# Designing a minibinder for a Tll0287-like domain

The target, a Tll0287-like domain-containing protein from Pseudomonadota: MKSKFQSRAVKAAFGAVFALAFTFPVTAMDTAALKTEAVGVVKAFGGPLKMALQDGMKNGGPIHAIGVCNEKAPAIAAAAMASTGWDVARTSLKLRNPSNEADAWERDVLNQFEARKAAGESPDDIAFGEVVEVNGVKQYRFMKAIGTAEVCLSCHGDKLNPDVAAKLDGLYPTDQARGFSIGDIRGAFTLKKDL

The starting binder, 93 residues long: EEEEEDYENLLIYVALIIAPKSQITREEFEKILEKFVKEKGLKPFEDVEEDEDDIVYYIIKYGPSKEEYKKNVEKYRKFLKKYNLKLKNLAKE

Co-folded model of the target and the binder:
Amino acid sequence: MKSKFQSRAVKAAFGAVFALAFTFPVTAMDTAALKTEAVGVVKAFGGPLKMALQDGMKNGGPIHAIGVCNEKAPAIAAAAMASTGWDVARTSLKLRNPSNEADAWERDVLNQFEARKAAGESPDDIAFGEVVEVNGVKQYRFMKAIGTAEVCLSCHGDKLNPDVAAKLDGLYPTDQARGFSIGDIRGAFTLKKDL
Amino acid sequence: EEEEEDYENLLIYVALIIAPKSQITREEFEKILEKFVKEKGLKPFEDVEEDEDDIVYYIIKYGPSKEEYKKNVEKYRKFLKKYNLKLKNLAKE
């Protein structure tokens, strides 16, 4: 009995397995380093935004802070991009600034974030990134959830001071970024870098 | 906080230090970094993150000249060599 089954059945059975094995290692290594960079860019953008908010609150409370952040956020994003080569912005499902409207990919990720929060993840720990390809150009995209803390409620809560609401209505006539509670996701940082 | 930043001329510099947890604990490395930063008159690091295998220290600087930032990065690199650690500079040259 000389079972020479090594010729046919064995070769056919293992062919599909080899194809799957070649795709995992390269993609995983690339995205880990890109994620680490993206987190650094989020901090580089978020830090000056936090300083602008704090300065505005100090100099005239929430009403002044809204104006300062509205005027300064584009310059801060441009500085972070000029330094690092990453595009960085904010986006939301409940939009305050119309220019931050989510694209289709960002909307899908924001919906994923809501599902992850509902499953028990803290917004502070929710992020997602992946490589996408648009018109033959590979791009790494990364998003990090923005939670709602107590300090956020003066401008994002469900009981706004009337003067704050009037300021927001003036700057953002279609504002939807109200009615949040502590622990809600109110948006995300959204980043991309061409590869 | 008495000075207003000129956000239209803001310079932002970002560097990373990645320390494997197999090599050093977060507490040990933070103590060493704090001592080094104080001794060299550097601004402290901005934030620390951990994952399963690594501690990532983010160094974010606002407003220094490009030349001053490069000198500071080199001070970090010389210090980190003592611990077999490297700095990755994200800022464009």

The site lies mainly on target helices, within A33 to D55 and K72 to G85, and the binder covers it with strands and loops. All mutations are in the binder, and target residues are marked as such. The structures and every change in binding are computed predictions, unconfirmed by experiment.

## The sheet and its supporting helix

What comes of F to Y at position 45 with V to I at position 56? F45, in a loop, has no steady target contact; V56, on strand 3, rests against target T36.

Result: Predicted affinity rises, and this becomes the working design. I56 still meets target T36, Y45 finds no partner, and L10 leaves target P48. The contacts do not explain the gain.

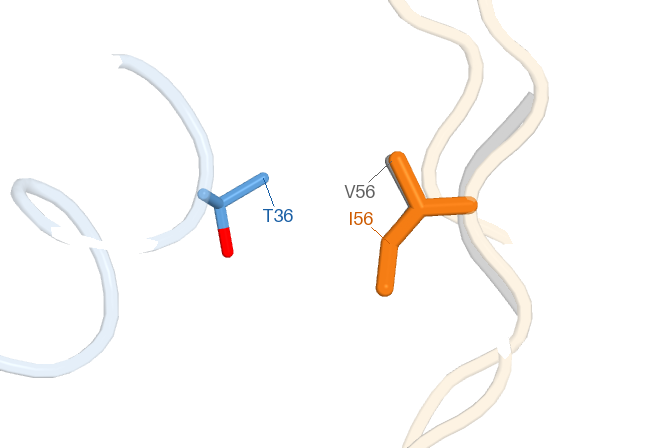
V to I at position 56 beside target T36, with the old side chain gray, the new one orange and the target blue. Only one of the repeated predictions is pictured each time, with dashes for its possible hydrogen bonds; the text follows the consensus of the predictions, so the two can differ.

How does I to L at position 32 fare? I32 sits in helix 1, without lasting contact with the target.

Result: The design is far inferior by the score and has no reliable docked position. The changed branching may disturb the binder's own packing.

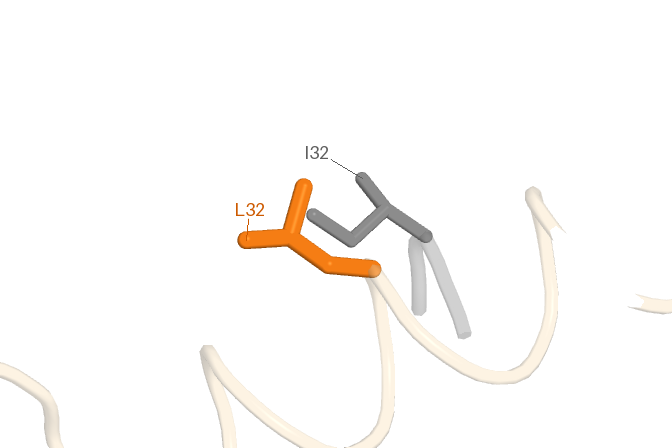
I to L at position 32, overlaid on the earlier design's pose.

What about E to Q at position 4, I to V at position 60 and L to H at position 90? E4 has no steady partner, I60 on strand 3 lies against target K43 and A44, and loop residue L90 meets target E37.

Result: The predicted effect is strongly negative, and the binder cannot be placed with confidence. Reduced hydrophobic packing is a plausible cause, though no mutation is isolated.

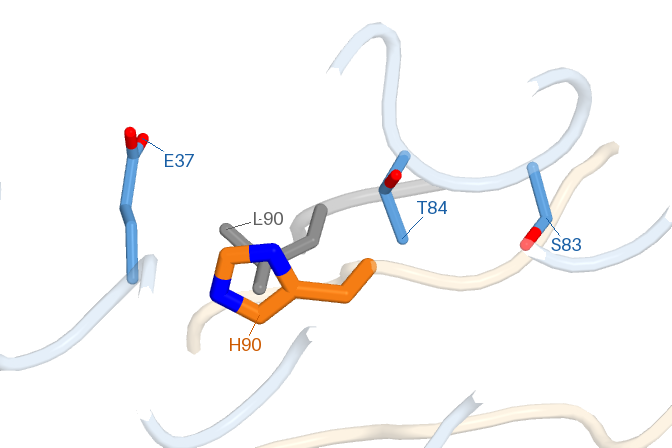
L to H at position 90, with target E37, S83 and T84.

What follows from L to Q at position 11, D to E at position 51 and K to Y at position 61? Neither the two loop residues nor K61, on strand 3, consistently touches the target.

Result: The modelled interface improves, and all three join the working design. E51 grazes target T36, while Q11 and Y61 have no steady partners, leaving the reason unclear.

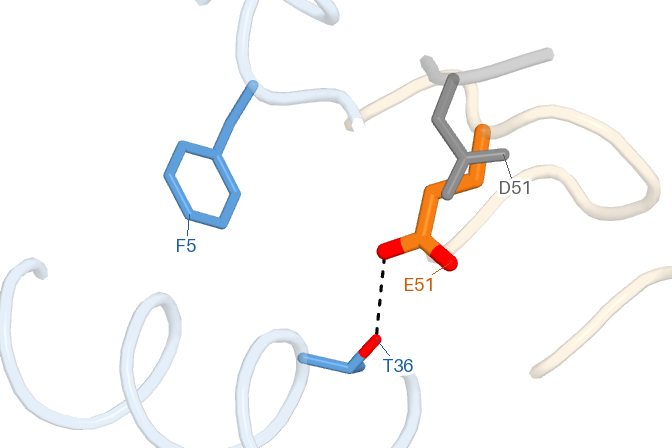
D to E at position 51, with target F5 and T36.

## The strands facing target V39 and K43

What do E to D at position 49 and E to Q at position 50 do? Both are on strand 2, where E49 forms a salt bridge with target K43 and E50 has no regular contact.

Result: Predicted affinity is about level, so the working design stays. D49 only brushes target V39 and K43, and Y58 loses its hydrogen bond to the target T36 backbone. Neither that bond nor this salt bridge seems essential.

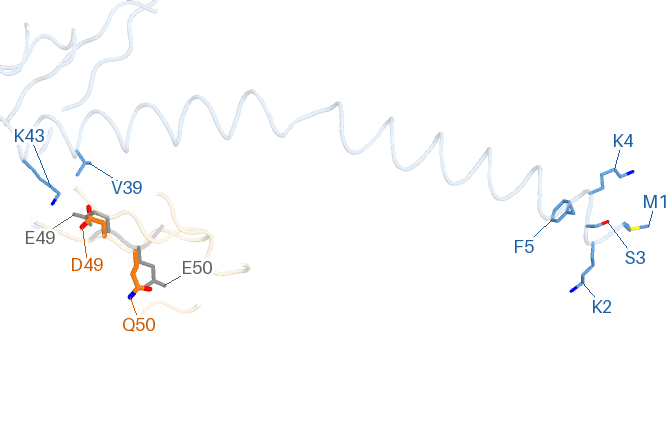
E to D at position 49 and E to Q at position 50, with target M1 to F5, V39 and K43.

And Y to E at position 58? This strand 3 tyrosine covers target V39, G40 and K43 and hydrogen-bonds to the target T36 backbone.

Result: This is a much poorer predicted binder, with no dependable pose. Glycine leaves a helix surface exposed, and a broad ring probably covers target G40 in a way glutamate cannot.

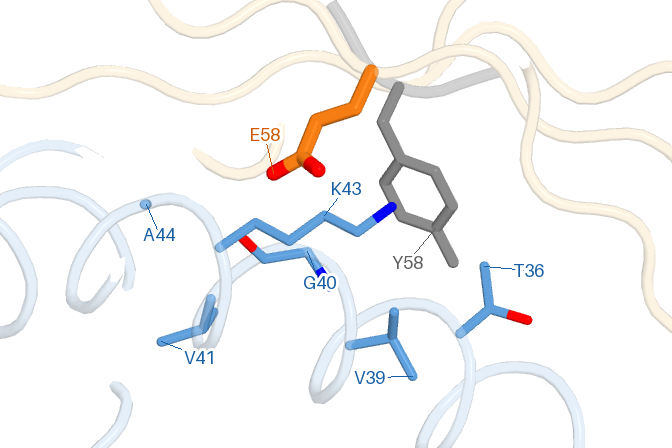
Y to E at position 58, with target T36, V39, G40 and K43.

## The loops and the sheet's edges

What happens with E to L at position 5? E5, in the N-terminal loop, has no steady hold on the target.

Result: The design is superior by the score, and L5 is carried forward. It settles against target P48 and M51, while Y7 gains a hydrogen bond to the target P48 backbone. Leucine likely anchors the loop on this nonpolar patch.

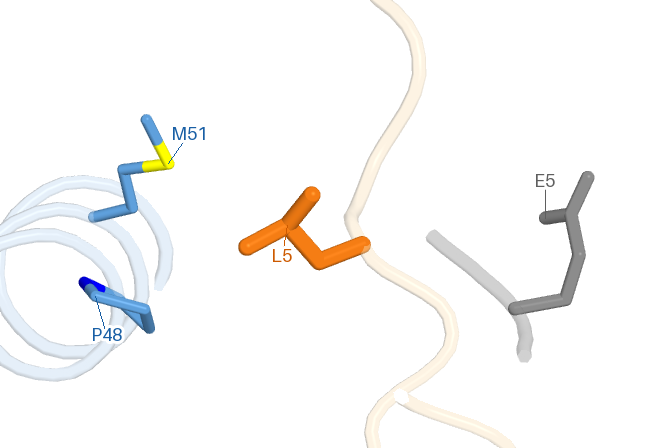
E to L at position 5 by target P48 and M51, with the old binder overlaid on the new pose.

How about D to Q at position 47 with K to H at position 92? D47, on strand 2, forms a salt bridge with target K43; loop residue K92 touches target S83 and hydrogen-bonds to it backbone to backbone.

Result: Predicted affinity falls. Q47 trades the salt bridge for a hydrogen bond, while H92 keeps its contacts and adds target T84. The lost charge pair is the likelier cause, but the mutations are not tested apart.

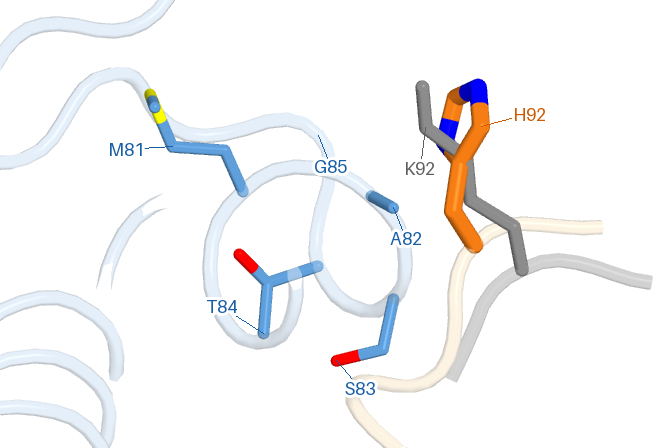
K to H at position 92, with target M81 to G85.

What is the effect of I to L at position 12 with A to L at position 91? I12, on strand 1, sits on target A79 and A80, its backbone bonded to target S83, which loop residue A91 skims.

Result: The predicted effect is neutral, and neither mutation is kept. L12 retains those contacts and adds target A44; L91 still only skims. The alanine-lined surface appears to accept either similarly sized side chain at position 12.

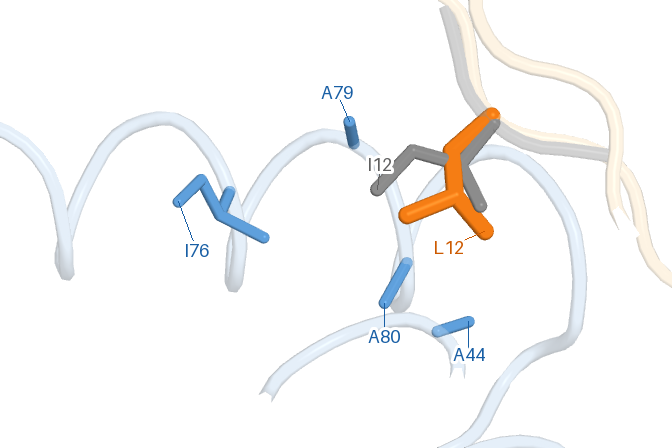
I to L at position 12, with target A44, I76, A79 and A80.

Where do E to H at position 4, L to W at position 5 and I to W at position 60 lead? E4 lies near the like-charged target D55, L5 touches target P48 and M51, and I60 meets target K43 and A44.

Result: The modelled interface deteriorates sharply. H4 has no steady partner, W5 keeps leucine's contacts, W60 loses target A44, and Y7 loses its bond to target P48. Although I12 reaches target A44 and Y45 reaches target M51, the added bulk may unseat the binder.

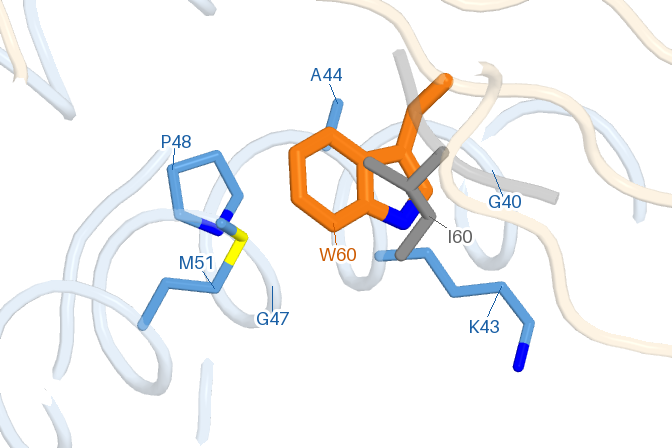
I to W at position 60, with target K43, A44, P48 and M51.

What does I to W at position 12 do alone? The isoleucine side chain lies on target A79 and A80.

Result: Predicted affinity falls steeply. W12 keeps the backbone bond to target S83 but leaves the alanines for target P48. L5, Y7 and L10 each lose a contact, while Y62 and K92 each gain one. Since leucine is tolerated, the ring is probably too large for this space.

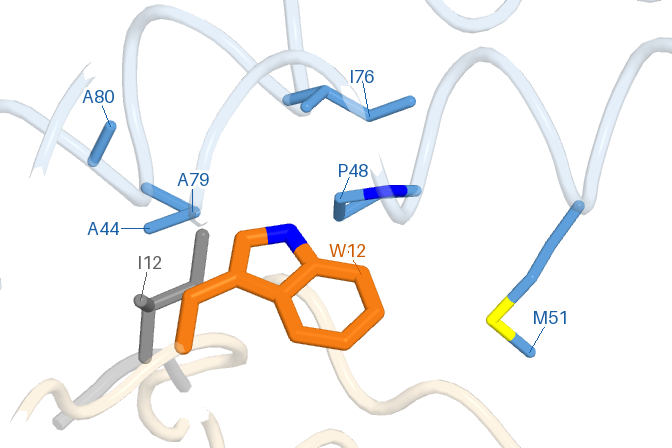
I to W at position 12, with target P48, A79 and A80.

And E to F at position 49? The glutamate rests against target K43 and pairs with its charge.

Result: The design is far inferior by the score. F49 makes no lasting target contact. Aspartate is tolerated even without a steady salt bridge, so what matters may be an acidic or polar group near the lysine.

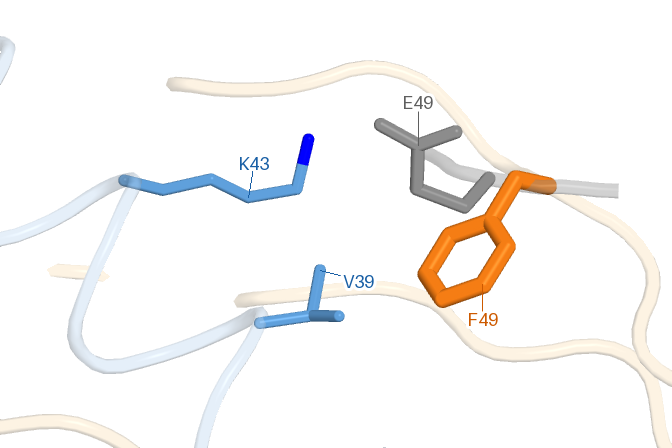
E to F at position 49, with target V39 and K43.

## Helix 1 and the strands over target T36 to K43

What does R to K at position 26 bring? R26, in helix 1, has no regular target partner.

Result: Predicted binding is essentially unchanged, and the working design stands. K26 also stays off the interface, and preserving the charge presumably disturbs little.

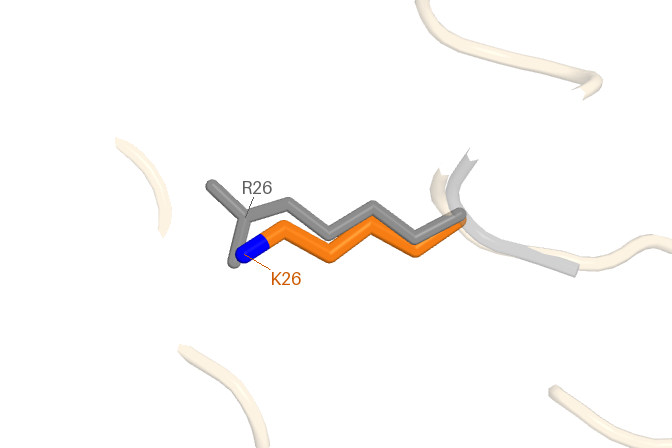
R to K at position 26 of the binder.

How do V to P at position 14 and K to E at position 88 fare? V14, on strand 1, covers target G40; K88, on strand 4, forms a salt bridge with target E37.

Result: This is a poorer predicted binder. P14 shifts to target A44 and T84, E88 disengages, and Y7 loses its bond to target P48, though I12 and L90 gain contacts. Charge repulsion, a strand distorted by proline, or both could be responsible.

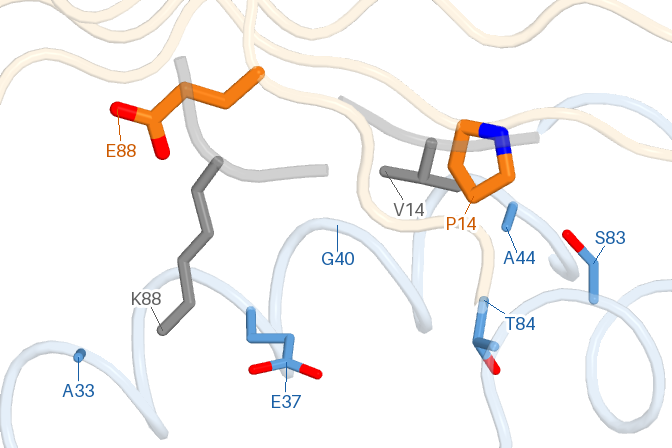
V to P at position 14 and K to E at position 88, with target E37, G40, A44 and T84.

What about L to H at position 16, Y to V at position 58 and K to R at position 88? L16, on strand 1, touches target T36, Y58 spans target T36, V39, G40 and K43, and K88 pairs with target E37.

Result: The predicted effect is strongly negative. H16 and R88 merely graze target T36, and V58 keeps only target K43. Y62 gains target M51, but Y7 loses its bond to target P48. Losing the ring again coincides with a large drop, although the other mutations may contribute.

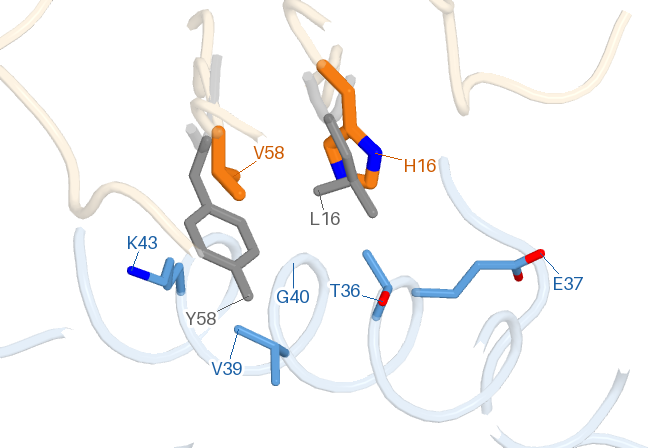
Y to V at position 58 and L to H at position 16, with target T36, E37, V39, G40 and K43.

What does E to D at position 49 do by itself? E49 is salt-bridged to target K43.

Result: Predicted affinity holds about steady, and E49 stays. D49 forms the salt bridge here, while Y58 again loses its hydrogen bond to target T36. Either acid seems to serve.

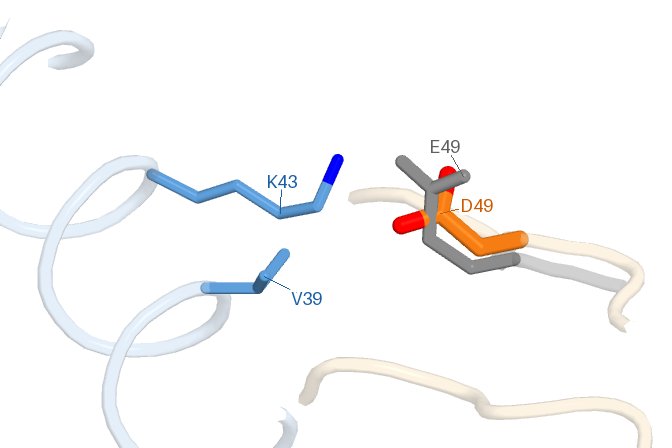
E to D at position 49, with target V39 and K43.

## The whole interface

The best design carries L5, Q11, Y45, E51, I56 and Y61, and is a far better predicted binder than the start. Its sequence: EEEELDYENLQIYVALIIAPKSQITREEFEKILEKFVKEKGLKPYEDVEEEEDDIIYYIIYYGPSKEEYKKNVEKYRKFLKKYNLKLKNLAKE

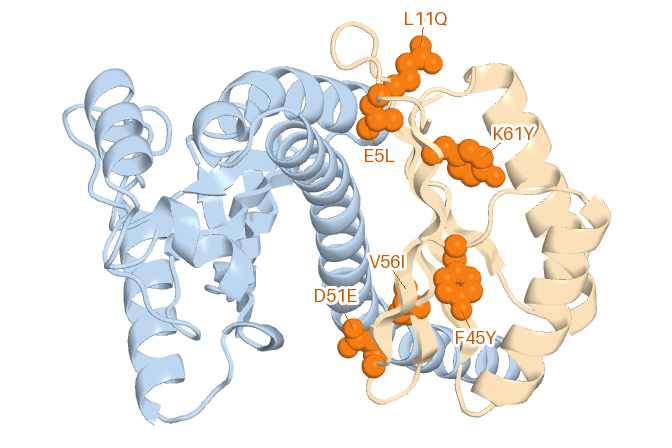
The final complex, target pale blue and binder pale orange, with side chains that differ from the start as orange spheres.

The predictions favor a nonpolar centre fitted to the target's small residues: an aromatic ring at position 58 over target G40, isoleucine or leucine at 12 on target A79 and A80, and probably V14 and I60 alongside. Leucine at 5 extends the coverage to target P48 and M51.

Around that centre, they favor complementary charges, with acids at 47 and 49 beside target K43 and, less certainly, lysine at 88 beside target E37. In the final model, E51 also pairs with target K35, and the backbones at 12 and 92 hold target S83.

The predictions argue against tryptophan at 12, phenylalanine at 49 and removing the ring at 58. They also favor leaving I32 alone, even though it makes no steady contact with the target.